# Fitting a Minibinder to a DUF4440 Domain

How do you fill a greasy pocket while satisfying the polar groups in and around it? That is the problem posed by our target, a DUF4440 domain-containing protein from Hyphomicrobiales. Its site combines aromatic and aliphatic side chains with hydrogen-bonding groups and charges of both signs.

Here is the target: MTSTLLDIARQEIVELHEFFVRWFVDDGSPAPDFSRFEKAMAADMTMIPPEGVILDRAAVVEHVRSARGKVAGDFSITIEDVWSAYEDQNSILACYVEVQWRNGQWSRRRSSVLLSKNSSAPLGIEWRHLHETWLQAPNASQAV

And here is our starting binder, 90 residues long: SAYRRFFDEFRRRSRDRDRADAALELFREAVADLPDGDDAYREFERVLRGHGDDERRLRRALRRLSRRYRRFAARLYLLVSLYFGRLLSF

The predicted pose of the binder on its target:
């Protein structure tokens, strides 16, 4: 049985968000390996968070690196509604919803991501471009 | 990378002093030798001092700043995200 590119993309999206939960929360367990995230980011990746600025790979990777253990417990992420907007032999434009619970608040964002095959990436695909918009933004600041 | 030092220094300085002061110092250092750096710093200082307790208002004001000073837009966004403890998730 052969996994489709959408199946692999779904697995990558889910696994990366499982990494985020384990990375942002320090519950006394050993930190996950940061390279799982870092190696999944294409050399020329870009990201547009809901606020609309364009971030390059260095900005994205280092922001995530700096956030290890920053969140107290009671934090979760669920991925919903993964579907393919476009595919070719090597790439998929996948769309999904990220549902986040943090500090007693729900937030939801809709994301579109261009993922491309790369055998050096952890699941064989890498994040090339991510664009996000709020479906339900968090209310007040969640700063610690 | 230049971003790694930037984030590490913000966290380090924020332990010992006011977060607004730490953010302003770091932004000033990051733009010190660049064109428009002094102007961008002064505008960021005004915006942060005026709206630092209201993330929505601060981000609105920063959109105008980021359009005018495009080369600093990512740094402004990331500092404000660190300042309010926002995460970059996908």
């Amino acid at each position: 049985m052969t996994s489709t590119l959408l199946d692999i993309a779904r697995q990558e999206i889910v696994e990366l968000h499982e990494f985020f939960v384990r990375w942002f929360v320090d519950d006394g367990s050993p930190a996950p390996d940061f390279s799982r995230f870092e190696k999944a980011m294409a050399a020329d990746m870009t990201m547009i968070p809901p606020e609309g600025v364009i971030l390059d790979r260095a900005a994205v990777v280092e922001h995530v690196r700096s956030a290890r253990g920053k969140v107290a417990g009671d934090f979760s992420i669920t991925i919903e509604d993964v579907w393919s907007a476009y595919e070719d032999q090597n790439s998929i434009l996948a769309c999904y919803v990220e549902v986040q619970w943090r500090n007693g608040q729900w937030s939801r964002r809709r994301s579109s991501v261009l993922l491309s095959k790369n055998s050096s990436a952890p699941l064989g695909i890498e994040w090339r471009h991510l664009h996000e918009t709020w479906l339900q933004a968090p209310n007040a600041s969640q700063a610690v | 990378s230049a971003y790694r030092r930037f984030f590490d220094e913000f966290r380090r300085r924020s332990r010992d002093r006011d977060r607004a002061d730490a953010a302003l110092e770091l932004f000033r250092e990051a733009v010190a030798d660049l064109p428009d750096g002094d102007d961008a710093y002064r505008e960021f200082e005004r915006v942060l001092r005026g709206h630092g307790d209201d993330e929505r208002r601060l981000r609105r004001a920063l959109r105008r700043l980021s359009r005018r000073y495009r080369r600093f837009a990512a740094r402004l966004y990331l500092l404000v995200s660190l300042y309010f403890g926002r995460l970059l998730s996908f």

The binder rests its first and fifth helices against the target and threads its C-terminal tail into the pocket. Every structure and binding effect we discuss is a computational prediction, with no laboratory measurement behind it. We compare each variant with the parent sequence, meaning the best design up to that point.

## 1. L87W and F90K

We begin with L87W and F90K, and the result is a far looser predicted binder than the parent sequence. In the parent, binder Leu87 lies against target Phe24, Val71, Phe75 and Arg102. Binder Phe90 nestles among the target's Leu16, Phe20, Phe37, Met41, Met47, Val60, Trp127 and Leu130.

The variant cannot be placed reliably on the target. Burying a lysine's charge in such oily surroundings is probably costly, and tryptophan may crowd position 87, but we cannot separate the two effects.

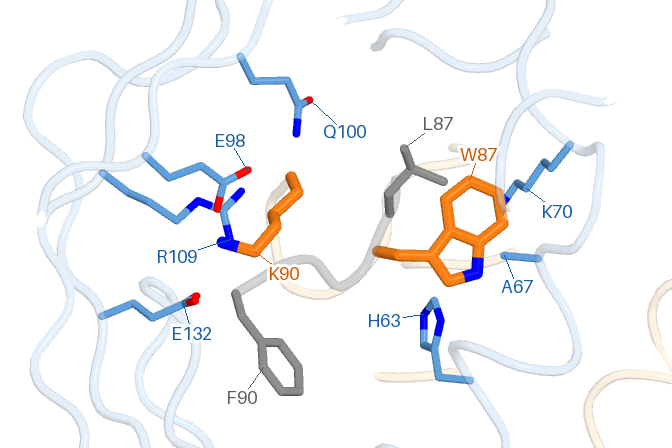
L87W and F90K laid onto the parent's pose, with old side chains gray, new ones orange, and target residues including His63, Glu98 and Arg109 blue. The close-ups each come from a single predicted structure, whose polar contacts are dashed; only those that persist from model to model count as bonds in the text.

## 2. L26F

Here L26F sharply lowers predicted binding. Position 26 is in the binder's second helix, and neither residue makes steady contact with the target. Elsewhere, binder Ser89 gains a hydrogen bond to target Arg109, while binder Phe84 and Arg86 lose their packing on target Ser141 and Pro138. The larger ring may disturb the binder's own fold, though that is only an inference.

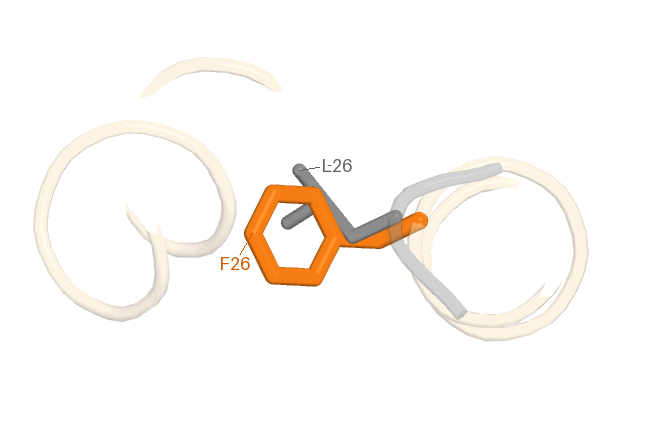
L26F, with no target residue close enough to draw.

## 3. Y3D and F90Y

After Y3D and F90Y, the binder is expected to hold the target far more loosely than the parent sequence does. Binder Tyr3, in the first helix, normally covers target Ala58, Ala59 and Glu62, and Phe90 fills the pocket. Now no trustworthy pose emerges.

Aspartate would bring a negative charge toward Glu62, and tyrosine would push a hydroxyl into a largely nonpolar space. Either could be responsible.

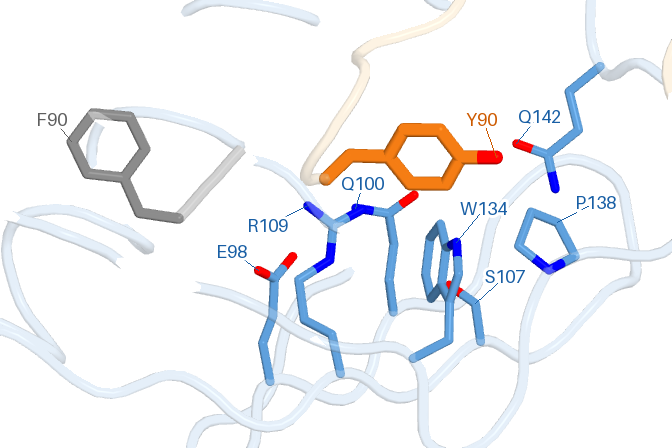
F90Y laid onto the parent's pose, with target residues including Glu98, Gln100, Arg109 and Trp134.

## 4. L78H

Carrying L78H, the modelled complex appears much less stable than the parent's. Binder Leu78, in the fifth helix, sits against target Leu55 and His63, and with histidine there the binding arrangement becomes uncertain. This is a single change, so the loss belongs to position 78. A flat, polar ring is probably a poor substitute for leucine on this patch.

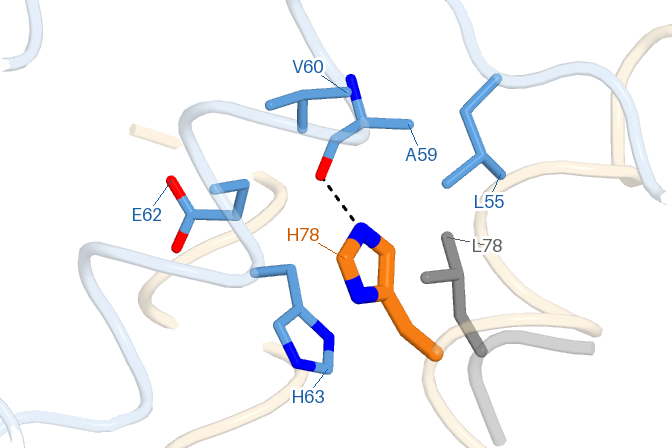
L78H with target Leu55, Ala59, Val60, Glu62 and His63.

## 5. Y3K and R56Q

Now we evaluate Y3K with R56Q, and get a far looser predicted binder than the parent sequence. Again there is no dependable pose. Binder Arg56, in the fourth helix, only grazes target Asn139 in the parent, so suspicion falls on Tyr3. Lysine could complement target Glu62, but it lacks a broad ring to cover the neighboring alanines. With paired changes, this remains a suspicion.

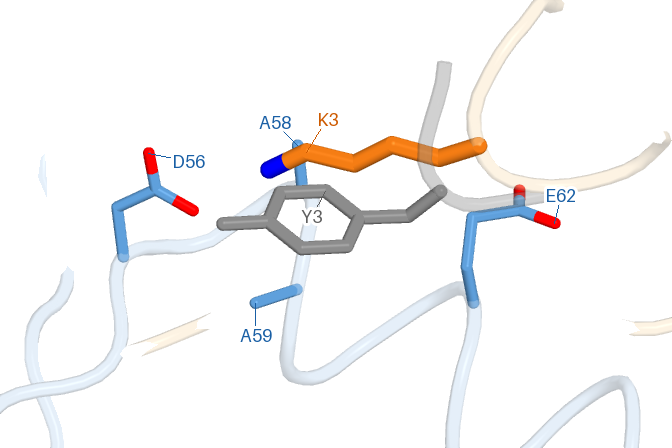
Y3K with target Asp56, Ala58, Ala59 and Glu62.

## 6. R86D

R86D raises predicted binding. In the binder's tail, Arg86 packs against target Pro138 and hydrogen-bonds to the backbone of Ala140. Aspartate gives up those contacts and lightly brushes target His63 and Arg102. Binder Ser81 gains packing on His63, while Tyr77 loses its hydrogen bond to target Glu51 and Leu78 loses touch with target Leu55.

Why would that trade help? Plausibly, a negative charge suits the neighborhood of Arg102 better than another positive one. We carry R86D forward into the parent sequence.

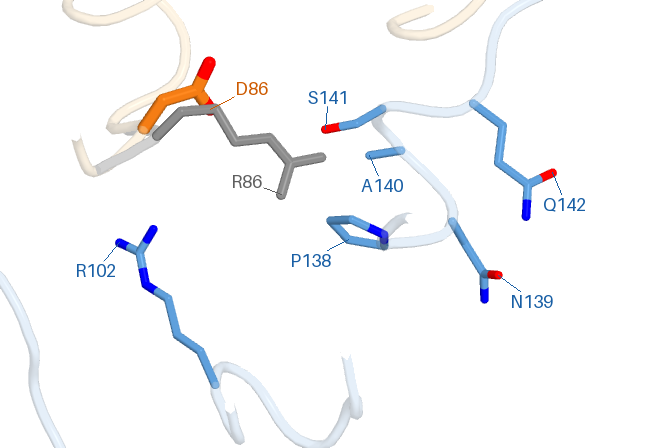
R86D with target Arg102 and the stretch from Pro138 to Gln142.

## 7. R56A

After R56A, the binder is predicted to hold on about as tightly as the parent sequence does. Binder Arg56 now just skims target Gln142, and alanine just skims Ala140. The long charged side chain seems to contribute little at this edge. We keep the parent.

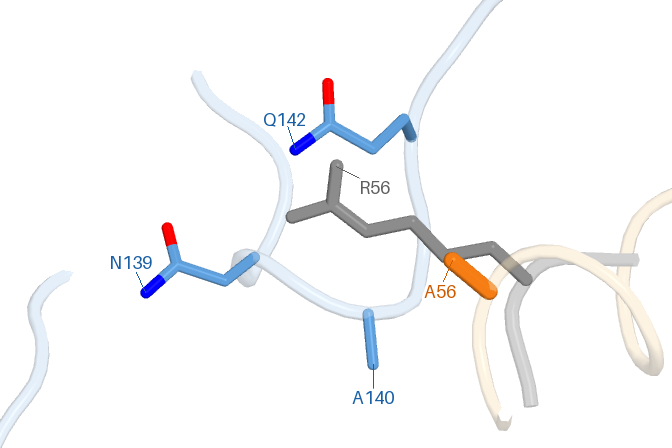
R56A with target Asn139, Ala140 and Gln142.

## 8. R70P

Carrying R70P, the computed complex appears about as stable as the parent's. Neither residue has lasting contact with the target. Proline restricts the backbone, but position 70 lies in a binder loop, which can presumably accommodate it. The parent stays.

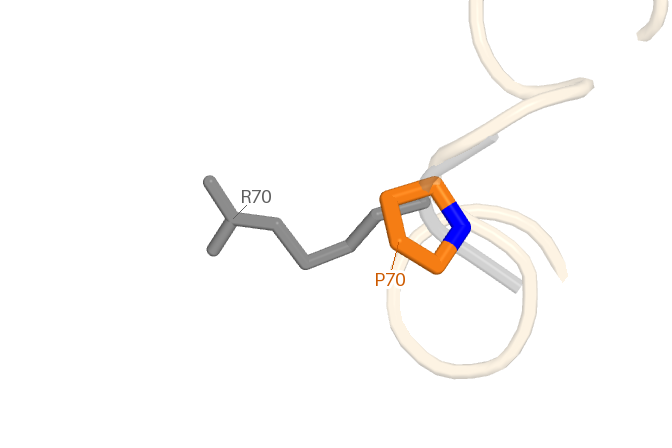
R70P, with no target residue within drawing range.

## 9. A23M and L26F

The pair under evaluation is A23M and L26F, and it gives a looser predicted binder than the parent sequence. Both changes add bulk to the binder's second helix, and neither position engages the target before or after. The interface contacts do not explain this loss.

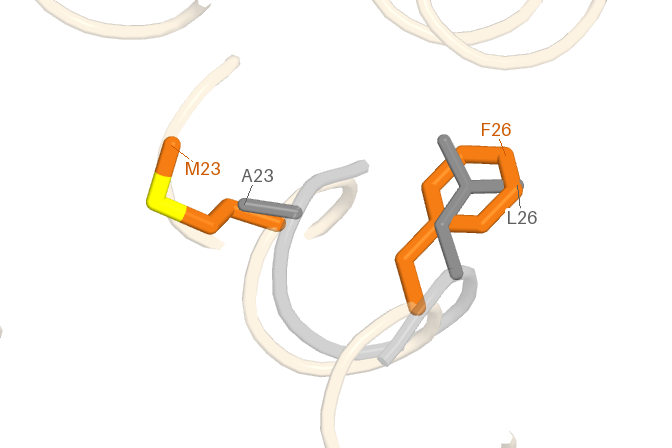
A23M and L26F, with no target residue near enough to show.

## 10. S81L and L87P

Here S81L and L87P together raise predicted binding. In the fifth helix, binder Ser81 both hydrogen-bonds to and packs on target His63; leucine keeps only the packing. In the tail, Pro87 retains leucine's partners, target Phe24, Val71, Phe75 and Arg102. Binder Asp8 gains a hydrogen bond to target Ser66, and binder Arg11 settles against target Lys70 despite their like charges. Binder Leu88 and Ser89 lose contact with target Leu55 and Phe20, respectively.

Leucine may cover the histidine ring better, and proline may stiffen the tail in its bound shape. We cannot divide the credit, and both changes join R86D in the parent sequence.

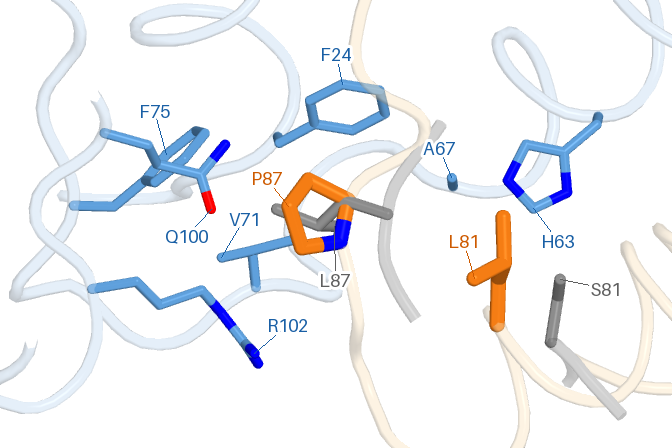
S81L and L87P with target residues including Phe24, His63, Val71, Phe75 and Arg102.

## 11. A23M and L26F

After A23M and L26F on this updated parent, the binder's predicted hold is far looser. Both positions still lie away from the target. Yet binder Asp8 and Arg11 lose their hydrogen bond to target Ser66 and their packing on Lys70, respectively, and binder Arg59 approaches the like-charged target Arg102. Extra bulk may be shifting the helices that do make contact.

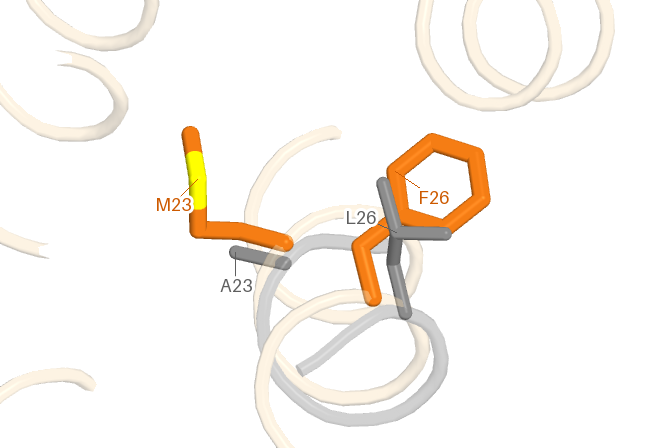
A23M and L26F, shown without target residues because none is close.

## 12. D8E

Carrying D8E, the modelled complex appears about as stable as the parent's. In the binder's first helix, Asp8 hydrogen-bonds to target Ser66, whereas the longer glutamate finds no steady partner. So that bond seems dispensable, and its loss alone is unlikely to explain a setback in another variant. We retain Asp8.

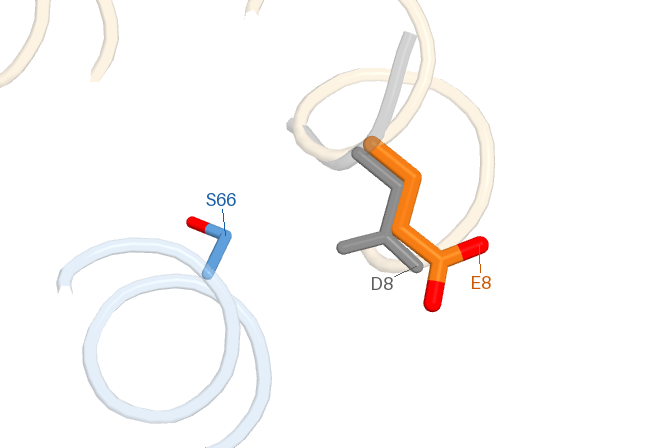
D8E with target Ser66.

## 13. L78H

We evaluate L78H on the current parent sequence, and the result is a far looser predicted binder. This time we have a pose to inspect. Like leucine, binder His78 touches target Leu55, Ala59 and His63, and it even adds a hydrogen bond to His63. Meanwhile, the bonds from binder Asp8 to target Ser66 and binder Tyr77 to target Glu51 disappear, as does binder Leu82's contact with target Ala67.

The new hydrogen bond probably cannot repay the cost of pulling a polar ring out of water and onto a hydrophobic patch.

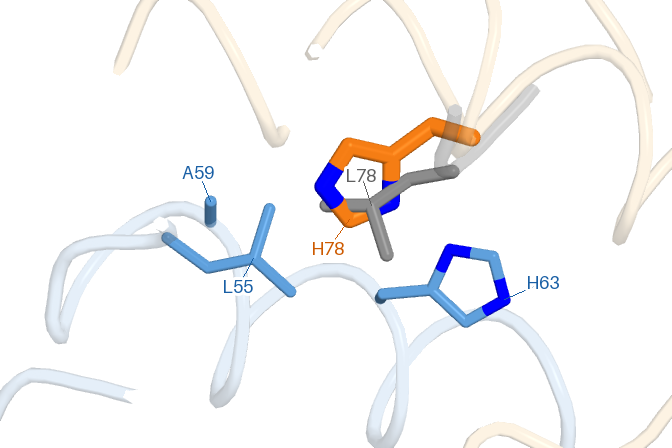
L78H with target Leu55, Ala59 and His63.

## 14. R19G

Here R19G lowers predicted binding. Position 19, in the binder's second helix, has no steady target contact either way. Elsewhere, binder Tyr77 leaves target Leu55 as Leu88 reaches it, and binder Asp8 loses its bond to target Ser66. Target Arg102 loses its hydrogen bond to the backbone of binder Gly85 and gains a salt bridge with binder Glu55, with binder Arg59 also close. Glycine tends to loosen helices, which may account for this reshuffling.

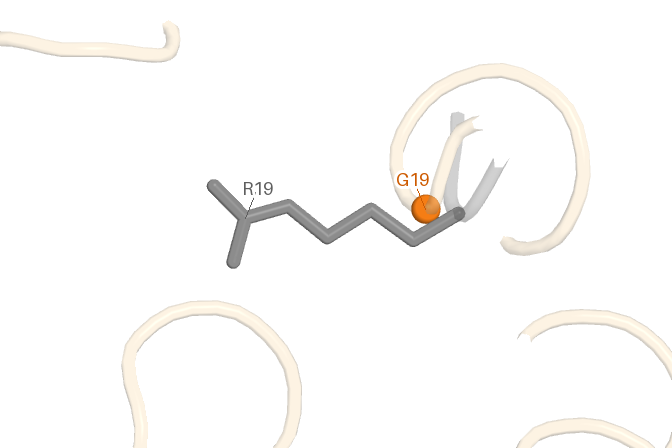
R19G, with no target residue close enough to appear.

## 15. F7Y and R59D

After F7Y and R59D, the binder is expected to grip far more loosely than the parent sequence does. Binder Phe7, in the first helix, rests on target Glu62 and His63. Tyrosine keeps these, reaches Ser66 and hydrogen-bonds to His63. In the fourth helix, Asp59 loses arginine's faint contact with target Gln142 and Val144.

Binder Arg63 gains a salt bridge to target Glu51, but binder Arg11 and Leu82 come away from target Lys70 and Ala67. The added polar contacts do not secure a gain, and we cannot tell which change does the damage.

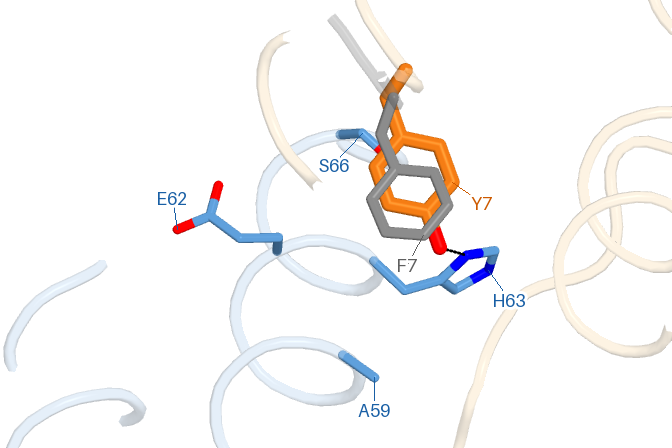
F7Y with target Ala59, Glu62, His63 and Ser66.

## 16. F7M and G85N

Carrying F7M and G85N, the computed complex appears less stable than the parent's. Binder Met7 preserves the packing on target Glu62 and His63 and adds Ser66. In the tail, Asn85 loses glycine's backbone hydrogen bond to target Arg102, merely brushing that residue, Lys70 and Val71. Binder Glu55 pairs with Arg102 instead, while binder Arg4 slips off target Arg65 and Tyr77 loses its bond to target Glu51.

The tail may need glycine's backbone freedom, or position 7 may prefer a rigid ring. This pair cannot tell us which.

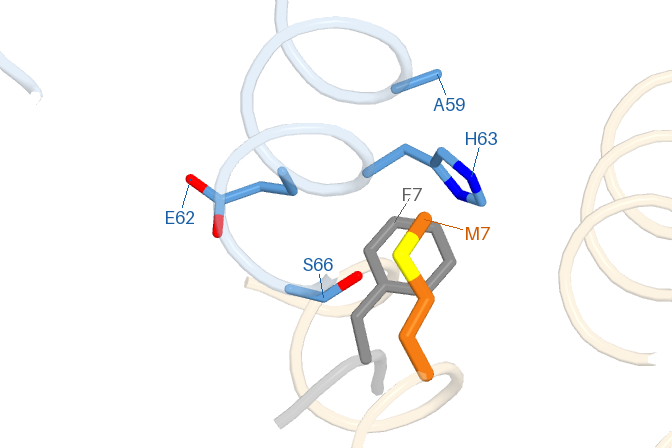
F7M with target Ala59, Glu62, His63 and Ser66.

## 17. L26F

We evaluate L26F alone on the current parent, and it gives a far looser predicted binder. Position 26 still has no steady target contact, although binder Arg59 draws near target Arg102 and binder Asp8 loses its bond to target Ser66. These small shifts hardly explain the drop. Every variant containing Phe26 fares worse than its parent, which suggests trouble within the binder's fold.

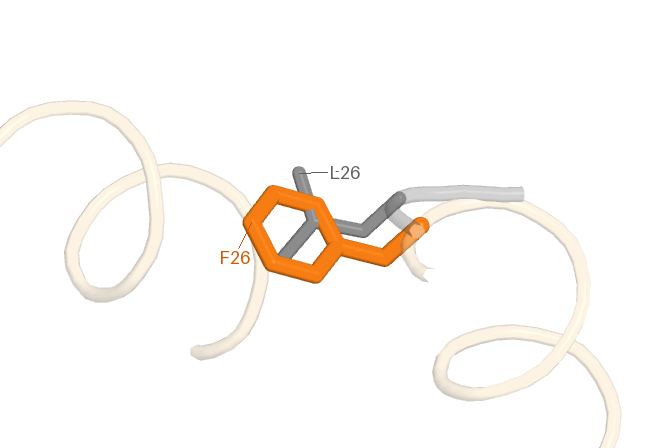
L26F, with no target residue near enough to draw.

## What this target wants

Our best design carries S81L, R86D and L87P. It is predicted to bind far better than the starting sequence, with a confidently modelled interface in which binder Asp86 forms a salt bridge to target Arg102.

Here is its sequence: SAYRRFFDEFRRRSRDRDRADAALELFREAVADLPDGDDAYREFERVLRGHGDDERRLRRALRRLSRRYRRFAARLYLLVLLYFGDPLSF

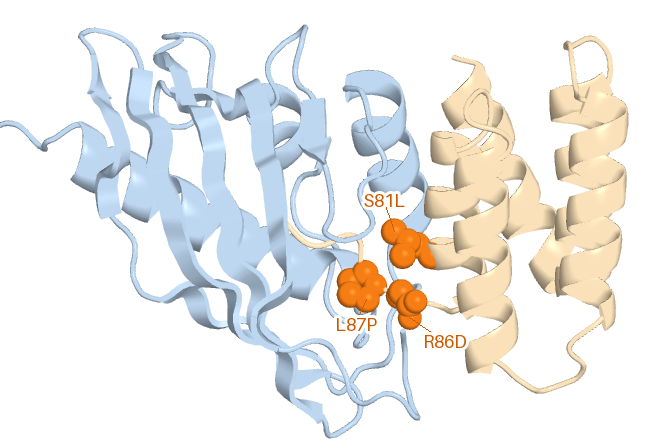
The final complex, with the target pale blue, the binder pale orange, and the side chains changed from the start as orange spheres.

The predictions favor a tail that ends in a nonpolar aromatic anchor. Binder Phe90 fills the pocket while its backbone hydrogen-bonds to target Tyr96 and Ser111. Just before it, Ser89 bonds to target Gln100, Leu88 covers target Met47, Val60 and His63, and Pro87 sits against target Phe24, Val71 and Phe75. Near target Arg102, the models prefer aspartate to arginine at binder position 86, with Gly85 offering a backbone hydrogen bond.

Outside the pocket, they favor hydrophobic cover around target His63, from binder Phe7, Leu78, Leu81 and Leu82. Binder Tyr3 and Tyr77 extend the packing, and Arg4 pairs with target Glu62. Positions 8, 56 and 70 tolerate the changes tried.

The clearest predicted warnings are histidine at binder position 78, and phenylalanine at 26 or glycine at 19, even though those last two lie away from the target. Charge at position 3 and polarity at 90 also look risky, though we see them only in paired changes. Overall, the predictions favor snug nonpolar packing, complementary charge and an undisturbed helical scaffold over extra hydrogen bonds.